The starting design is a 66-residue minibinder with three helices, modelled against a methyltransferase small domain-containing protein from Clostridia.

Target sequence: MTEKPEKINDDITLLQNPGSLAFGTDAYLLSAYLRHAPKQTACELGAGSGVVSLLAAARGRFSHITAVEIQEPLASLAAYNVEKNGFSAKIDVICADIRQNAPAFREAFGVVFANPPYLPRGCGKESENAADAASRHEVYGGIMDFAAAAAAYLRYGGLFYTVYRPDRLPELLLACKQHRLTPKRMTLVFPTTAHSPSLVLLEAKKHGAPGLFLTKPLIIYRAGLEQKNENYTDDMKYIYENGAFHEQYQKP

Starting binder: MSMYETLKKHGYIDKDGNPNKLFSLDVIEAVIQLLEITLEEGNEKQKIKAKKDLKKIRKLYDKLTK

Nothing here has been tested at the bench: every structure and every effect on binding is a model's prediction.

The binder's second helix supplies much of the interface. Its V27, A30 and L34 lie against a hydrophobic patch that includes the target's L188, L169 and L173, while its E40 forms a salt bridge with the target's K177. From the first helix, M3 and H10 reach the target loop running from L214 to K216. Between these helices, the binder's Y12 and L22 both meet the target's F190. Throughout, positions up to 66 are the binder's, and all higher numbers belong to the target.

## Step 1: L22N

L22 sits in the loop before the second helix and rests against the target's F190. With asparagine in its place, the binder is predicted to associate about as readily as the starting design. N22 hydrogen bonds to the backbone of T193 and touches A194, while H10 and Q33 gain hydrogen bonds to the target backbone. These polar gains may just offset the lost hydrophobic contact. The start remains the running best.

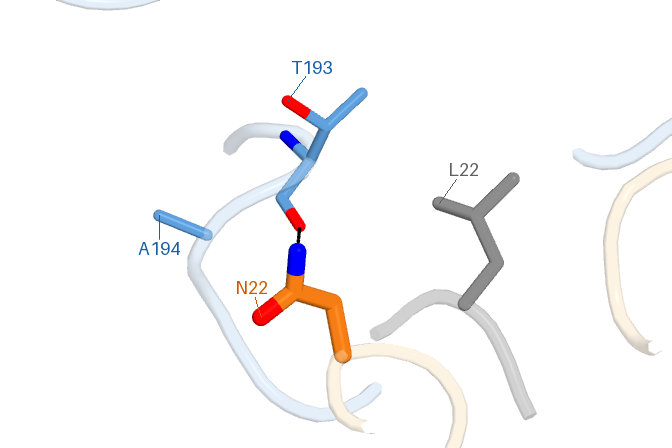
L22N near the target's T193 and A194, with the old binder overlaid on the new pose, the old side chain gray, the new one orange and target residues blue. These views use one predicted model apiece and draw its polar contacts as dashes; the discussion ignores those that don't recur across predictions.

## Step 2: M3H and L34I

M3 touches the target's L214, and L34 nestles among L173, P183 and L212. The predicted effect of replacing both is detrimental to affinity, so neither substitution stays. The model finds no reliable pose. A more polar histidine or a beta-branched isoleucine could each disturb hydrophobic packing, but their effects cannot be separated.

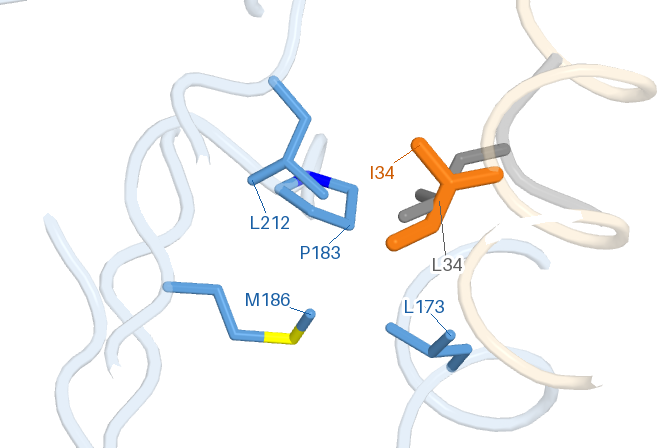
L34I among the target's L173, P183, M186 and L212.

## Step 3: L7I and V27R

L7, in the first helix, only grazes the target's L214, while V27 sits against L188. The short version for this pair: likely far worse binding, with no dependable pose. Pushing a long, charged arginine into a hydrophobic patch is the natural suspect, though L7I may contribute. Both are dropped.

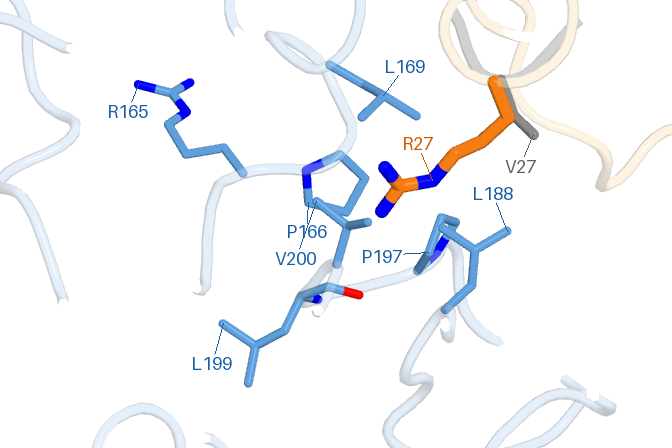
V27R overlaid on the earlier pose, near target residues including R165, L169, L188 and P197.

## Step 4: E41Y

E41, near the end of the second helix, makes only glancing contact with the target's P210. The calculations indicate that tyrosine here disfavors complex formation, and glutamate stays. The pose is too uncertain to explain why, although losing a negative charge near the target's K177 and R180 could matter.

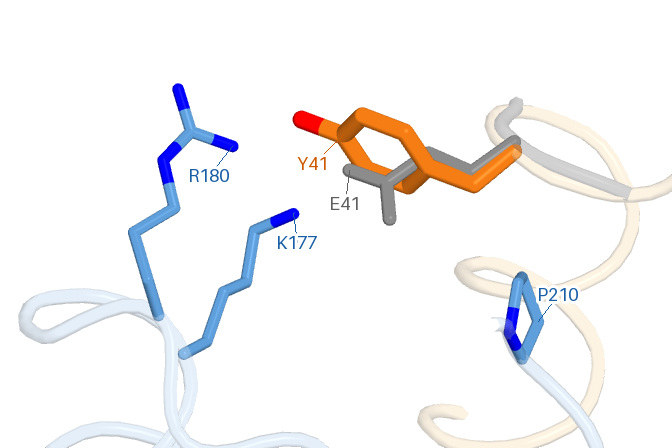
E41Y overlaid on the earlier pose, with the target's K177, R180 and P210.

## Step 5: Q33M

Midway along the second helix, Q33 brushes the target's P170 and L173. Computationally, the binder carrying Q33M binds more favorably, and it becomes the running best. M33 settles against P170, probably because a flexible, nonpolar side chain suits this surface better than an amide. Elsewhere, H10 gains a hydrogen bond to the L214 backbone, and E41 forms a salt bridge with K177.

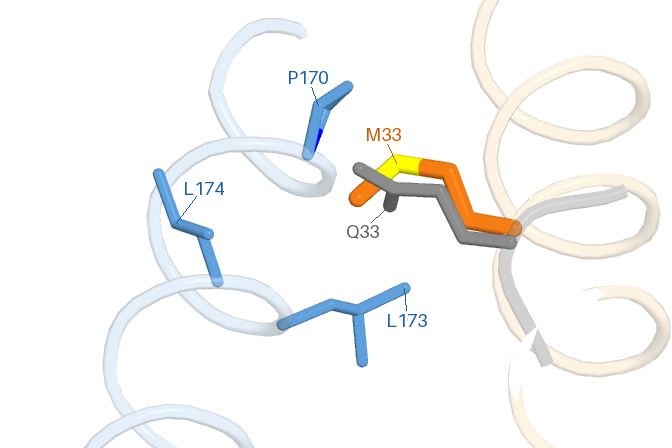
Q33M beside the target's P170, L173 and L174.

## Step 6: Y12K

The loop residue Y12 lies against the target's L188, F190, L214 and P217. The lysine variant is predicted to associate far less readily than the running best and is discarded. The model cannot place it with confidence. A slender, charged chain is presumably a poor replacement for an aromatic ring among these hydrophobic neighbors.

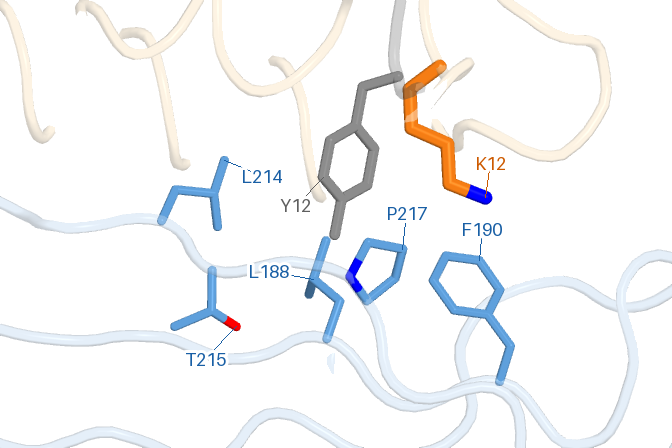
Y12K with the target's L188, F190, L214 and P217.

## Step 7: E41D

E41 now pairs with the target's K177, and aspartate keeps its charge on a side chain one carbon shorter. The expected effect on affinity is beneficial, so E41D joins Q33M in the running best. D41 makes the same salt bridge, which leaves the gain unexplained by contacts alone. A shorter chain may give up less freedom when it pairs.

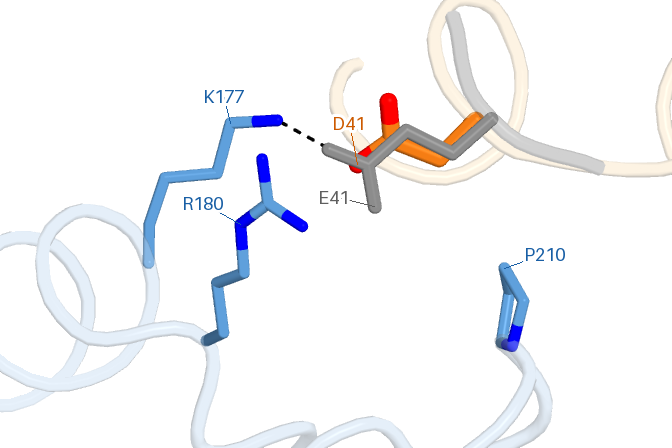
E41D near the target's K177, R180 and P210.

## Step 8: Y12L

This substitution puts leucine where the tyrosine ring meets the target's L188, F190, L214 and P217. In short, binding is likely far worse, and tyrosine stays. L12 keeps only the F190 contact, H10 loses its backbone hydrogen bond, and L22 shifts toward A194, H195 and S196. Hydrophobicity alone seems insufficient here; the ring's breadth and reach probably matter.

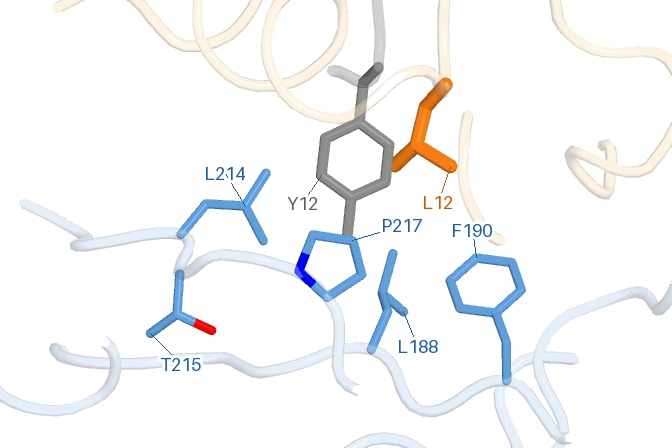
Y12L with the target's L188, F190, L214 and P217.

## Step 9: H10Q

H10 leans on the target's T215 and K216 and hydrogen bonds to the L214 backbone. By the calculations, glutamine is roughly neutral toward complex formation, so the running best is unchanged. Q10 preserves those contacts and adds a hydrogen bond to the K216 backbone. That bond may do little more than replace one made to water.

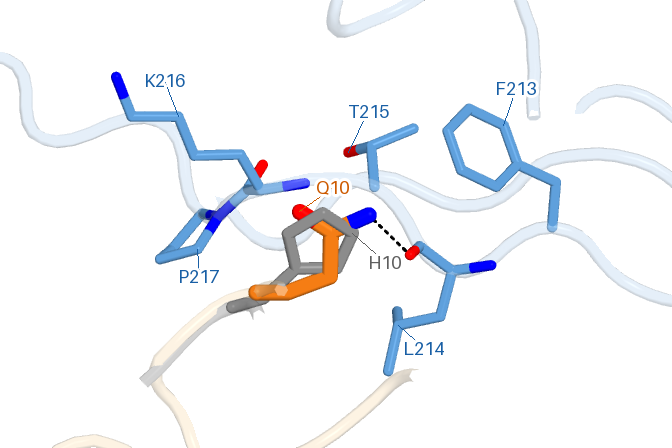
H10Q along the target loop from F213 to P217.

## Step 10: H10Y and Y12K

Here tyrosine replaces the histidine beside the target's T215 and K216, while lysine replaces the tyrosine on L188, F190, L214 and P217. In the model, this variant binds far less favorably than the running best, and it is set aside. Y10 touches K216 and P217, and S24 picks up P197, but K12 finds no lasting contact. Given steps 6 and 8, losing Y12 is the likely cause.

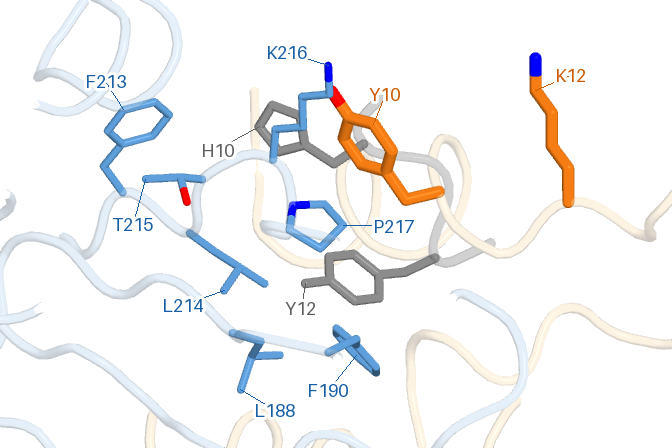
H10Y and Y12K with the target's L188, F190 and the loop from F213 to P217.

## Step 11: L22N

L22N returns, now on a binder carrying Q33M and E41D, where L22 contacts the target's F190 and T193. The variant is predicted to associate less readily than the running best and is not kept. N22 merely skims the target loop, and Y12 loses contact with L214. The hydrogen bond to T193 seen in step 1 is absent, which may be why a once neutral substitution now carries a cost.

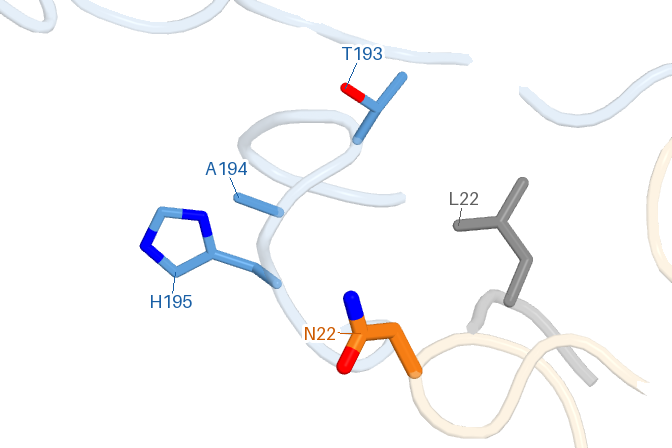
L22N near the target's T193, A194 and H195, with the old binder overlaid on the new pose.

## Step 12: K21I

The neighboring loop residue, K21, hardly reaches the target's T193 and A194. The modelled effect of isoleucine on affinity is detrimental, so lysine stays. I21 makes the same faint contacts, which offer no explanation. Perhaps a branched, hydrophobic residue suits the loop's shape or exposure less well.

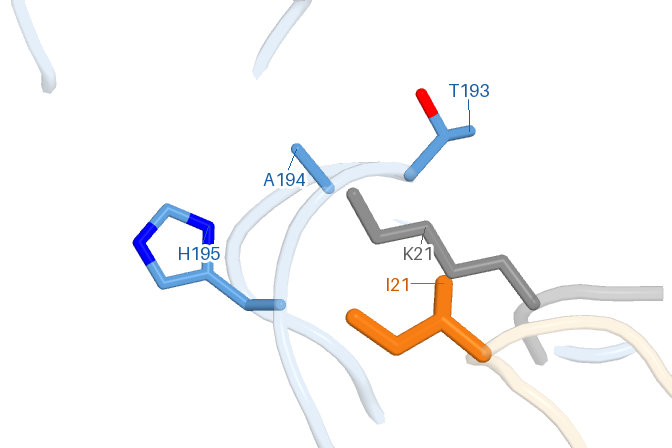
K21I beside the target's T193, A194 and H195.

## Step 13: H10Y

H10Y now comes alone, replacing the histidine that touches the target's T215 and K216 and bonds to the L214 backbone. The short version: likely better binding, and a new running best. Y10 gives up the hydrogen bond but spreads across T215, K216 and P217, while Y12 loses its L214 contact. Together with the neutral H10Q, this suggests that broader packing is worth more here than hydrogen bonding. It also supports Y12K as the problem in step 10.

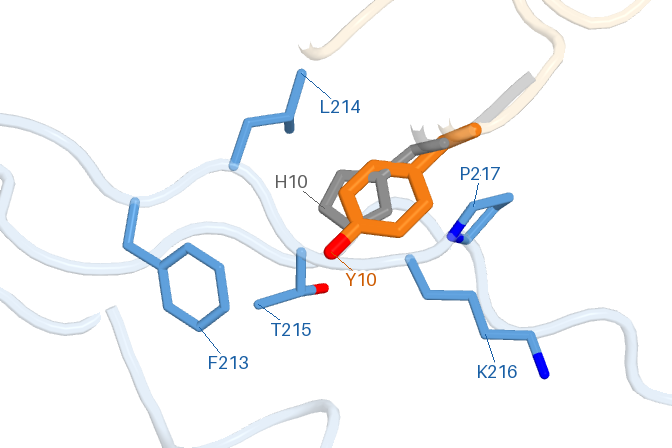
H10Y along the target loop from F213 to P217.

## Step 14: A30F

A30 points its methyl group from the second helix toward the target's L169. The calculations indicate that phenylalanine disfavors complex formation, and alanine is retained. F30 reaches L173 and M186 as well as L169, but D26 loses contact with D167. The bulky ring may prop the helix away from the target, so touching more residues need not mean fitting better.

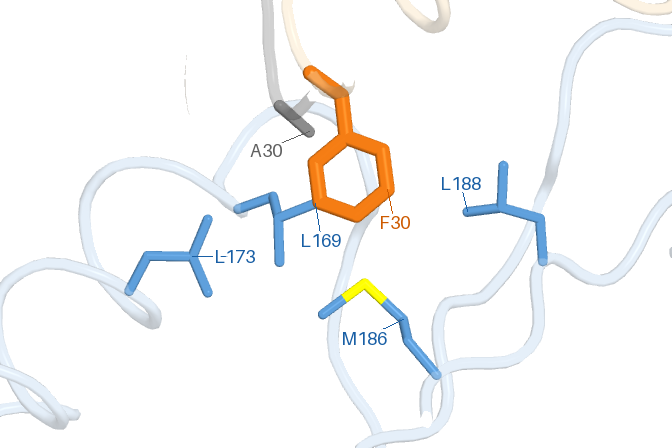
A30F among the target's L169, L173, M186 and L188.

## Step 15: L22I and D26K

L22 rests on the target's F190 and T193, and D26, early in the second helix, sits against D167. Computationally, the double variant binds more favorably than the running best, and both substitutions carry forward. I22 moves to H195 and S196, K26 contacts P166, D167 and P197, and the binder's F23 now engages F190, T193 and P217. Some packing by Y12, V27 and L34 is lost. Relieving repulsion between two aspartates is a plausible benefit, as is the repacked loop, but neither substitution is tested alone.

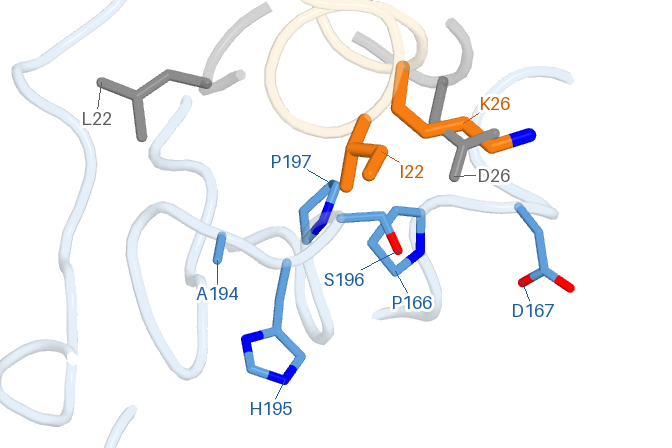
L22I and D26K with the target's P166, D167 and A194 to P197, the old binder overlaid on the new pose.

## Step 16: E40K

E40 forms a salt bridge with the target's K177, and lysine reverses its charge. This variant is predicted to associate far less readily than the running best, so glutamate stays. K40 has no stable partner, and I22, F23 and V27 lose contacts farther along the interface. Turning attraction into repulsion probably unsettles how the whole binder sits.

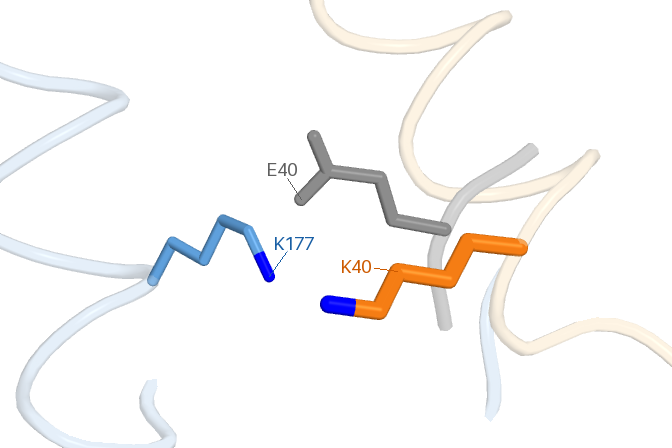
E40K beside the target's K177.

## What this target wants

The best design overall comes from step 15 and carries H10Y, L22I, D26K, Q33M and E41D. It is predicted to bind far better than the start, with a confidently modelled interface.

Final binder: MSMYETLKKYGYIDKDGNPNKIFSLKVIEAVIMLLEITLEDGNEKQKIKAKKDLKKIRKLYDKLTK

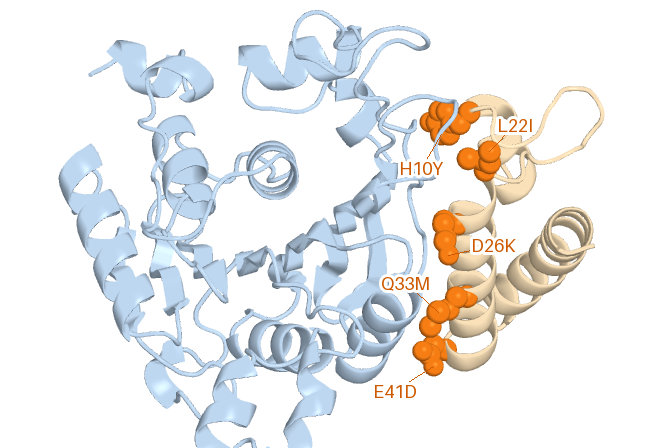
The final complex, with the target pale blue, the binder pale orange and side chains that differ from the start as orange spheres.

The predictions favor a helix with a closely fitting hydrophobic face: V27 on the target's L188 and L214, a small A30 on L169, M33 across P170, L173 and L174, and L34 on L173 and P183. They also favor tyrosines at binder positions 10 and 12, covering the target's F190 and the loop around P217, with F23 packing alongside.

At the edges, the predictions favor complementary charge. The binder's acidic E40 and D41 share the target's K177, while K26 lies by D167, a substitution supported only in combination with I22.

The clearest things to avoid, by the model, are replacing Y12 with lysine or leucine and reversing the charge at position 40. Arginine at 27 is also suspect, though never isolated. Aromatic bulk at 30 or 41 and isoleucine at 21 are disfavored, and extra hydrogen bonds from positions 10 and 22 bring no predicted gain.